A tryptophan, flanked by several tyrosines, lies at the heart of the site considered here on peptide methionine sulfoxide reductase MsrA from Mycoplasmatota, an enzyme that repairs oxidized methionine. All structures and binding effects described are computed; none is measured.

Target sequence: MQKEIFIAGGCFWGVERYFQKVKGVLDTKACYINGGFEGVKYKEVCEGSSHVEAVRVIYDNSKITEEDLWKLYLRIINPYSLNKQGNDRGVQYRIGLYSYDKDLLKKFSDLNEAFMKSEGKKNYIEIQKVEDVTLAEEYHQNYLLKNVNGYCHINLDDIPEEYQKQ

Starting minibinder, 66 residues: DIFERIVDALLERYSLEEGDDLLYEMYRIVKARAEETGDEDLEELVMEILFLKRIMSHRMAAEAQQ

Here is the predicted structure of the unmutated complex.
Amino acid sequence: MQKEIFIAGGCFWGVERYFQKVKGVLDTKACYINGGFEGVKYKEVCEGSSHVEAVRVIYDNSKITEEDLWKLYLRIINPYSLNKQGNDRGVQYRIGLYSYDKDLLKKFSDLNEAFMKSEGKKNYIEIQKVEDVTLAEEYHQNYLLKNVNGYCHINLDDIPEEYQKQ
Amino acid sequence: DIFERIVDALLERYSLEEGDDLLYEMYRIVKARAEETGDEDLEELVMEILFLKRIMSHRMAAEAQQ
Repeated sequence: MQKEIFIAGGCFWGVERYFQKVKGVLDTKACYINGGFEGVKYKEVCEGSSHVEAVRVIYDNSKITEEDLWKLYLRIINPYSLNKQGNDRGVQYRIGLYSYDKDLLKKFSDLNEAFMKSEGKKNYIEIQKVEDVTLAEEYHQNYLLKNVNGYCHINLDDIPEEYQKQ
Repeated sequence: DIFERIVDALLERYSLEEGDDLLYEMYRIVKARAEETGDEDLEELVMEILFLKRIMSHRMAAEAQQ
């Protein structure tokens, strides 16, 4: 019933806040992932460590499905933008869905294959296993909950009513 | 949030571009000194300047969309 997915969609402040508003999402953590080592600091990521800004999402699969998460994900990213979302440019802002669970990776890979067929072109969405995880600094956690006037690249209200937390 | 408030104060005096340039110069100078000395307090200051720059970047993006 509980599942874990790492979601990368640009600056993780907005990605975290967006999924916090989704029904069935139980917990979020801003993370740096897949840069080749653990224990990375924000300074090192800014200076080219190659880690991705991602959000670890714990969700209840009986309340929100992988297909629903995929649909929501496509609403908040530009799938054809390499290493840039909004005005944030850098390899840390690459897009993707990452997991330790091979069955989840297969499911999202199939969804992206269907999407690419329907669009008639490839995209930059990574669907890969998680290799390394570092929790981001406490300053970054729940940033837009703590700073309600903070800006992000994502329209935080772009959640269909059926997926909104009650 | 103290960092959001610091950026607000900077923008009362400086344009977005001027404020970003100032934060970049602060970053460059403090980073060089932190590397020379290994001073952990200076490493923390580098981190705080990067937080300010991230907020400034988002403010610049918001203005570009108006």

The binder initially meets the target mainly through helix 3, with R54, I55 and H58 gathered around that tryptophan, W13. Helix 1 reaches target Y139 and Y143, and helix 2 reaches target E47. Each design mutates the parent sequence, meaning the best binder so far, and is compared with it.

## Design 1: L50Y, R54K

In helix 3, L50 rests against target Y42 and K43, while R54 touches target W13 and H140, hydrogen-bonds to Y42 and pairs with E53. The predicted effect of L50Y with R54K is unfavorable for binding. No reliable pose emerges, and neither mutation can be blamed individually.

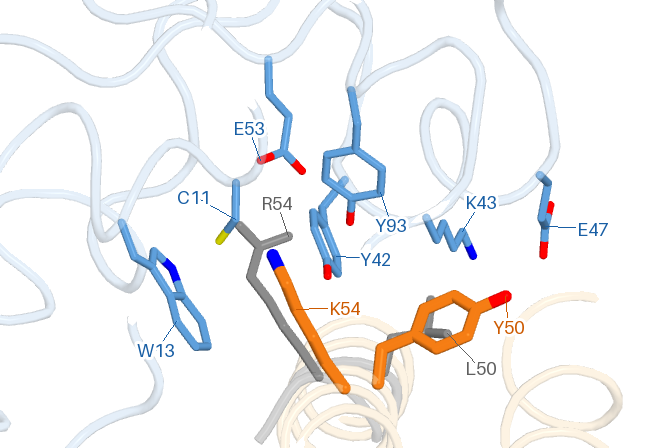
L50Y and R54K, with old side chains gray, new ones orange and target residues, including W13, Y42 and E53, blue. Dashes in these pictures mark polar contacts in a single prediction; the discussion ignores those that don't recur across predictions.

## Design 2: R13A, Y24N, H58E

R13 in helix 1 and Y24 in helix 2 lack steady target contacts, whereas H58 touches target C11, W13 and Y151 and hydrogen-bonds to the Y151 backbone. Predicted affinity after R13A, Y24N and H58E stands below the parent's. The placement is uncertain, but a carboxylate may suit these aromatic surroundings poorly.

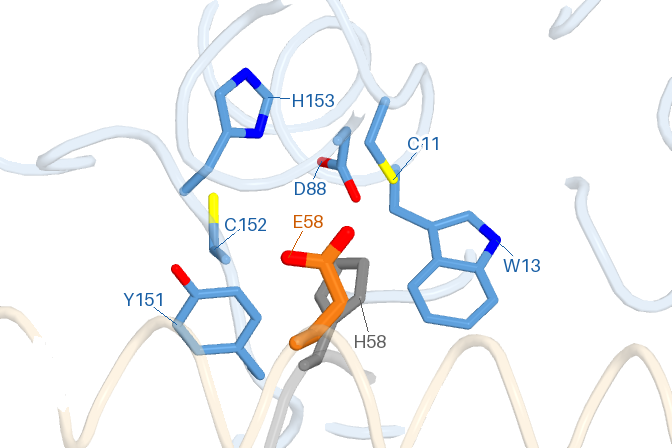
H58E beside target C11, W13, D88 and Y151.

## Design 3: A61Y

A61, late in helix 3, lies against target N87. Swapped into the parent sequence, A61Y is predicted to impair binding. Without a dependable pose, crowding by the larger ring in this background is only a possibility.

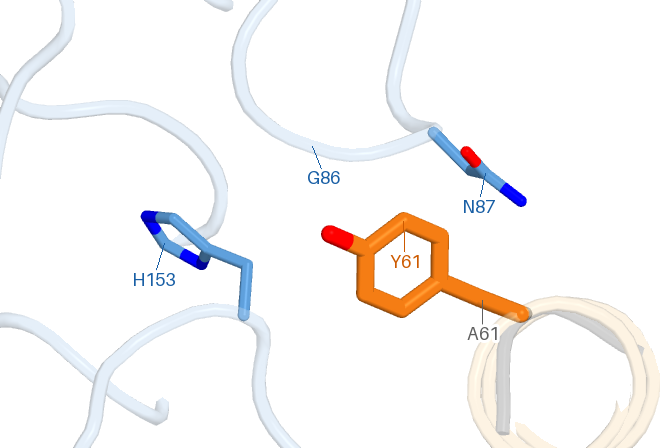
A61Y overlaid on the parent's pose, near target G86, N87 and H153.

## Design 4: L50F, F51Y, R54M

Binder L50, F51 and R54 all contact target Y42, and F51 also meets target Y139 and H140. Under L50F, F51Y and R54M, the interface is expected to weaken. The new contacts are unresolved; lost charge at position 54 or added bulk nearby could contribute.

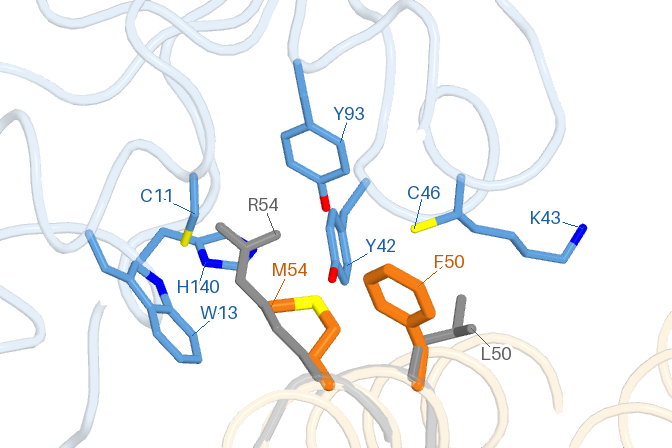
L50F and R54M overlaid on the parent's pose, near target W13, Y42 and K43.

## Design 5: M47S

M47 in helix 3 leans on target Y42 and E137. The M47S variant is predicted to bind more tightly and becomes the parent sequence. Serine hydrogen-bonds to the backbone of target K43. Binder E4, E43 and F51 gain contact with target N147, K43 and W13, respectively, although H58 loses its backbone bond to target Y151. A small polar residue plausibly lets the helix settle closer.

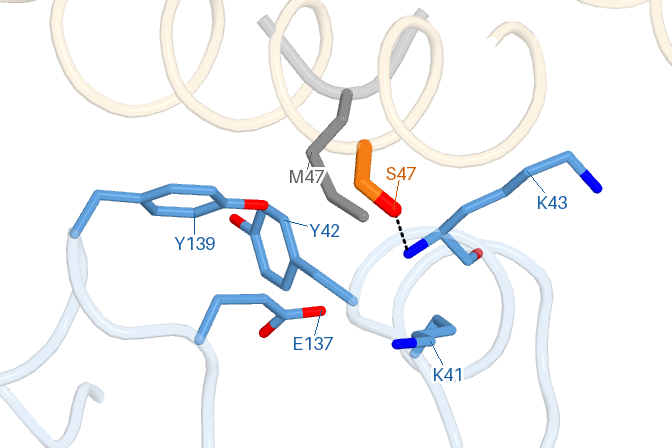
M47S beside target Y42, K43 and E137.

## Design 6: E43L

Binder E43, in helix 3, lies along target K43 and forms a salt bridge with it. The computed effect of E43L is strongly unfavorable for binding. No pose is secure, but leucine cannot pair with lysine, suggesting that hydrophobic contact alone is insufficient here.

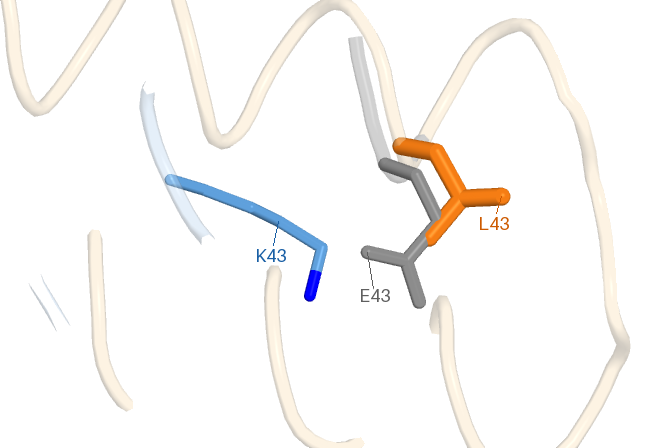
E43L beside target K43.

## Design 7: E4R, L50S, A62R

E4 in helix 1 hydrogen-bonds to target Y143 and touches N147; L50 covers target Y42, K43 and C46; A62 meets target Y151. Predicted affinity after E4R, L50S and A62R stands far below the parent's. The binder cannot be placed reliably, and charge reversal, lost packing and crowding are all plausible causes.

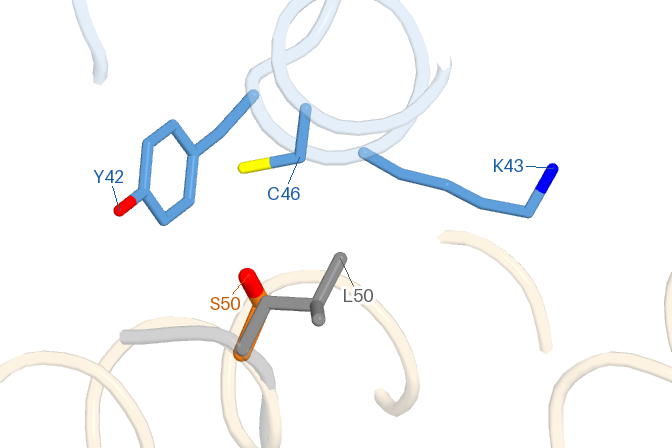
L50S overlaid on the parent's pose, with target Y42, K43 and C46.

## Design 8: V46L

V46 in helix 3 touches target K43. Introduced into the parent sequence, V46L leaves predicted binding about the same and is not retained. Leucine keeps the contact, while binder E43 stops resting on that lysine, so one contact may offset another.

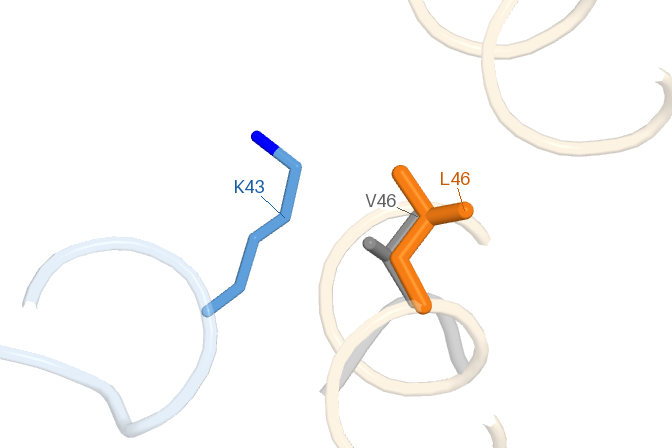
V46L beside target K43.

## Design 9: S47D, K53R, R54K

S47 bonds to the target K43 backbone, binder K53 has no steady partner, and R54 engages target W13, Y42 and E53. Under S47D, K53R and R54K, the interface is expected to become much weaker. The geometry is uncertain, though aspartate could be repelled by target E137.

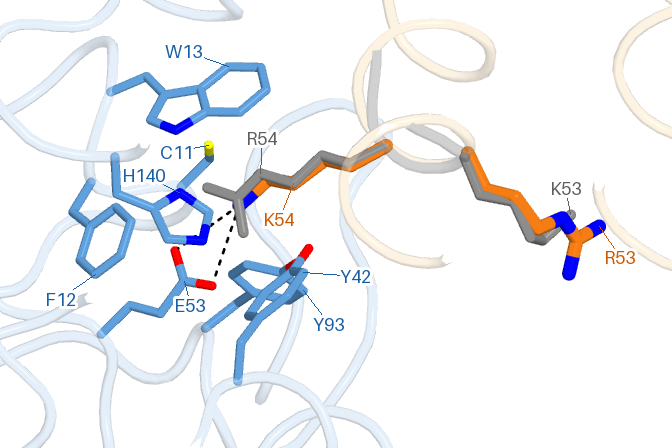
K53R and R54K with target W13, Y42, E53 and Y93.

## Design 10: D1N, K31Q

The binder's terminal D1 hydrogen-bonds to target N147, and K31 in helix 2 pairs with target E47. The variant carrying D1N and K31Q is predicted to bind less tightly than the parent. Both mutations remove a charge, but no trustworthy pose shows which matters.

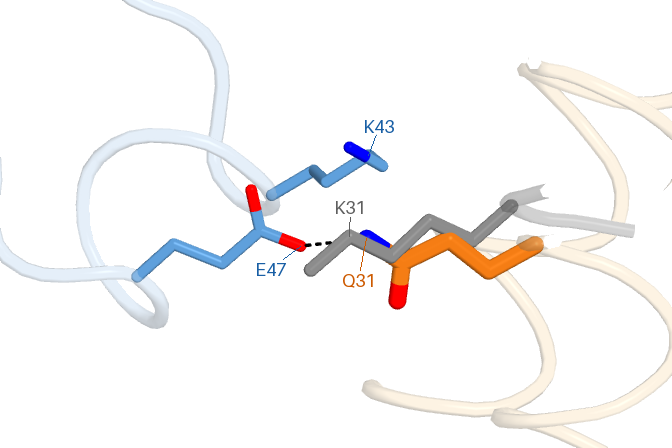
K31Q near target K43 and E47.

## Design 11: E44D, R54K, A61Y

In helix 3, E44 only grazes target K41, E137 and Y139, R54 bonds to target Y42 and E53, and A61 now touches target Y151. The predicted effect of E44D, R54K and A61Y is favorable for binding, and all three are carried forward.

D44 forms a salt bridge with target K41. K54 stays against target W13 but pairs with D88 and hydrogen-bonds to Y93. Y61 lies on target N87 and Y151, bonding to the N87 backbone. Since A61Y alone and R54K in other combinations fare worse, their value probably depends on the surrounding sequence.

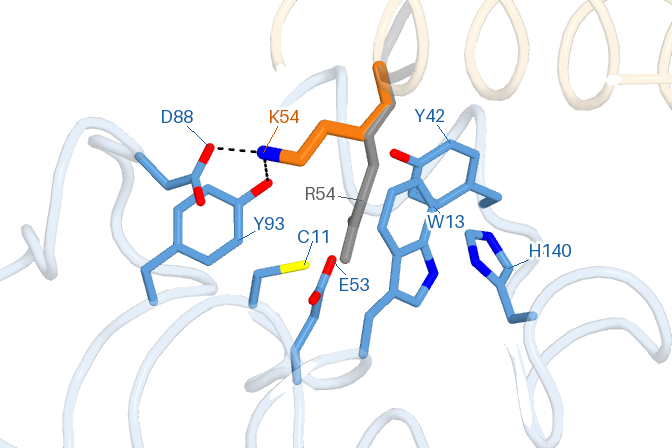
R54K among target W13, E53, D88 and Y93.

## Design 12: D44E, K53R

D44 pairs with target K41, while binder K53 makes no lasting contact. Computed affinity after D44E and K53R stands far below the parent's. No clear pose results. The shorter acid may fit the lysine better, although K53R, also present in design 9, could be responsible.

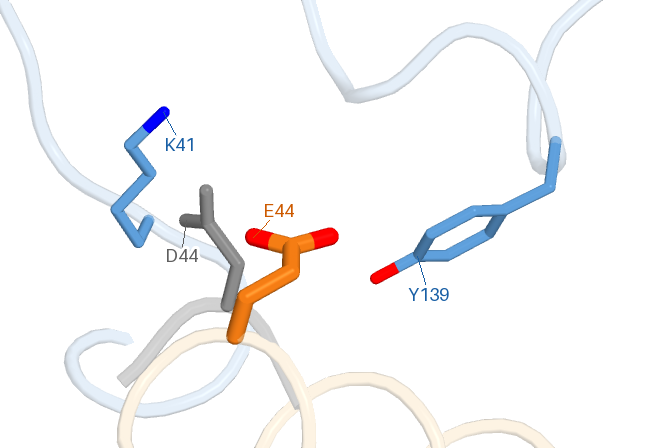
D44E near target K41 and Y139.

## Design 13: E4H

E4 hydrogen-bonds to target Y143 and rests against N147. Swapped into the parent sequence, E4H sharply impairs predicted binding. Histidine's contacts cannot be assigned, but this single mutation suggests that glutamate's reach and charged acceptor suit the tyrosine hydroxyl.

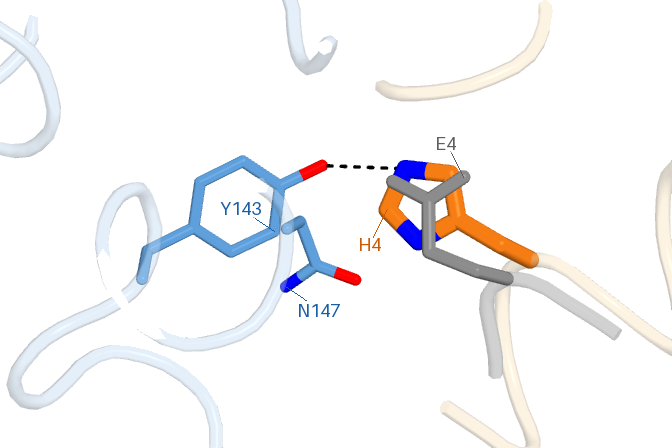
E4H beside target Y143 and N147.

## Design 14: F51I, I55F, A62M

F51 nestles among target W13, Y42, Y139, H140 and Y143; I55 touches target Y143, and A62 target Y151. Under F51I, I55F and A62M, the modelled interface becomes much weaker. The pose is unreliable. Removing a ring from this aromatic pocket may be costly, as may enlarging the other two residues.

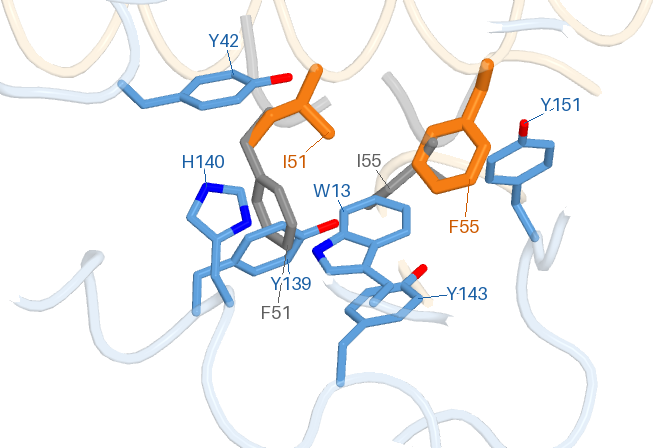
F51I and I55F among target W13, Y42, Y139, H140 and Y143.

## Design 15: K31T, S57Q

K31 forms a salt bridge with target E47, and S57 in helix 3 has no steady partner. The variant carrying K31T and S57Q is predicted to bind more tightly and becomes the parent sequence. T31 merely brushes target K43 and E47, and Q57 makes no consistent contact, so the contacts do not explain the gain.

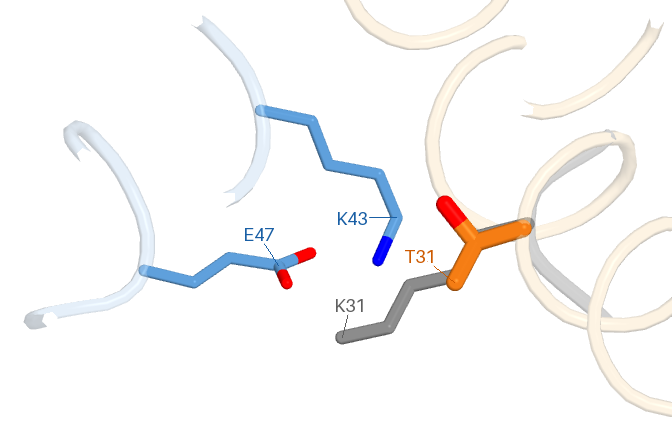
K31T near target K43 and E47.

## Design 16: E43D

Binder E43 both touches and pairs with target K43. The predicted effect of E43D is roughly neutral for binding, and the parent is kept. Aspartate retains contact without the salt bridge. Considered alongside E43L, this suggests that polarity or negative charge matters more than the bridge itself.

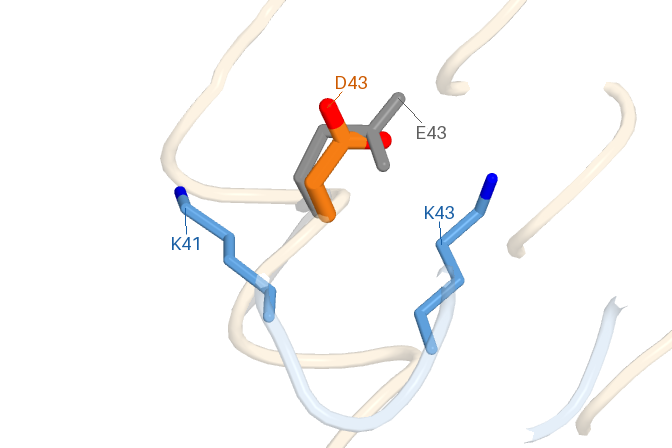
E43D near target K41 and K43.

## Design 17: I55Q, H58F

I55 touches target Y143, while H58 contacts target C11, W13 and Y151 and hydrogen-bonds to D88. Predicted affinity after I55Q and H58F stands far below the parent's. No convincing pose is found. Phenylalanine cannot supply that hydrogen bond and glutamine is less hydrophobic than isoleucine, so either could contribute.

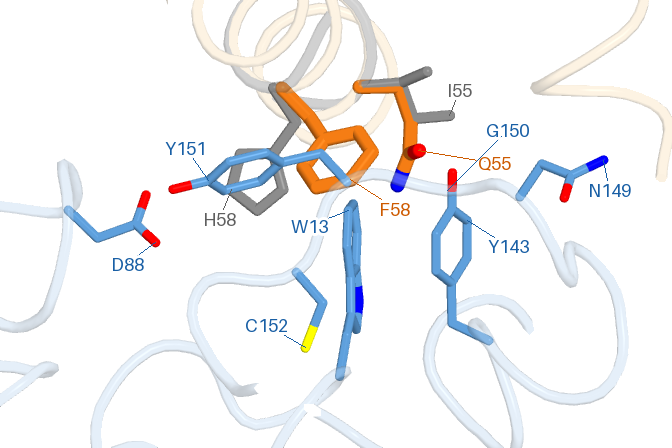
I55Q and H58F overlaid on the parent's pose, with target W13, D88, Y143 and Y151.

## Design 18: S47E

S47 hydrogen-bonds to the backbone of target K43. Introduced into the parent sequence, S47E greatly impairs predicted binding. The glutamate touches target K41, Y42 and K43 and bonds to the backbone of the latter two, while binder Y27 gains contact with K43. However, the new acid approaches target E137, and binder E43 and D44 lose their salt bridges. Repulsion and disrupted pairing probably outweigh the added contacts.

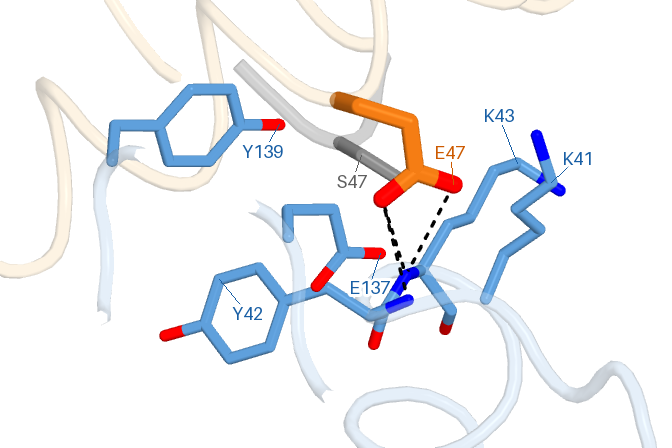
S47E among target K41, Y42, K43 and E137.

## The resulting binder

Design 15 is the best overall, carrying K31T, E44D, M47S, R54K, S57Q and A61Y. It is predicted to bind far better than the starting sequence, through a confidently modelled interface.

Final sequence: DIFERIVDALLERYSLEEGDDLLYEMYRIVTARAEETGDEDLEDLVSEILFLKKIMQHRMYAEAQQ

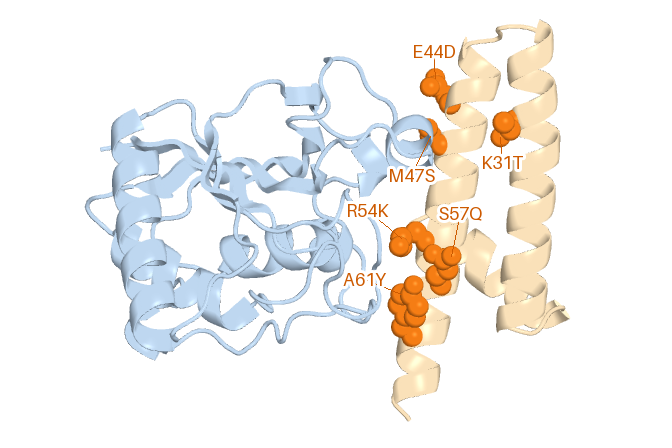
The final complex, with the target pale blue, the binder pale orange and side chains that differ from the start as orange spheres.

The predictions favor a helix 3 that combines hydrophobic packing with well-placed polar groups. F51 occupies the target's aromatic pocket, flanked by aliphatic L50 and I55. K54 and H58 lie against target W13 while bonding to D88, and Y61 and a small A62 meet target Y151. Support for these residues comes mostly from combined mutations, and tyrosine at 61 is favored only in a later background that includes S47, D44 and K54.

Near target K41 and K43, the predictions favor acids at binder positions 43 and 44, valine or leucine at 46, and a small, neutral hydrogen-bonding residue at 47. On helix 1, they favor glutamate at 4 opposite target Y143, whereas the salt bridge from position 31 in helix 2 appears dispensable. The clearest substitutions to avoid are histidine at 4, leucine at 43 and glutamate at 47, each of which alone causes a large predicted loss of binding.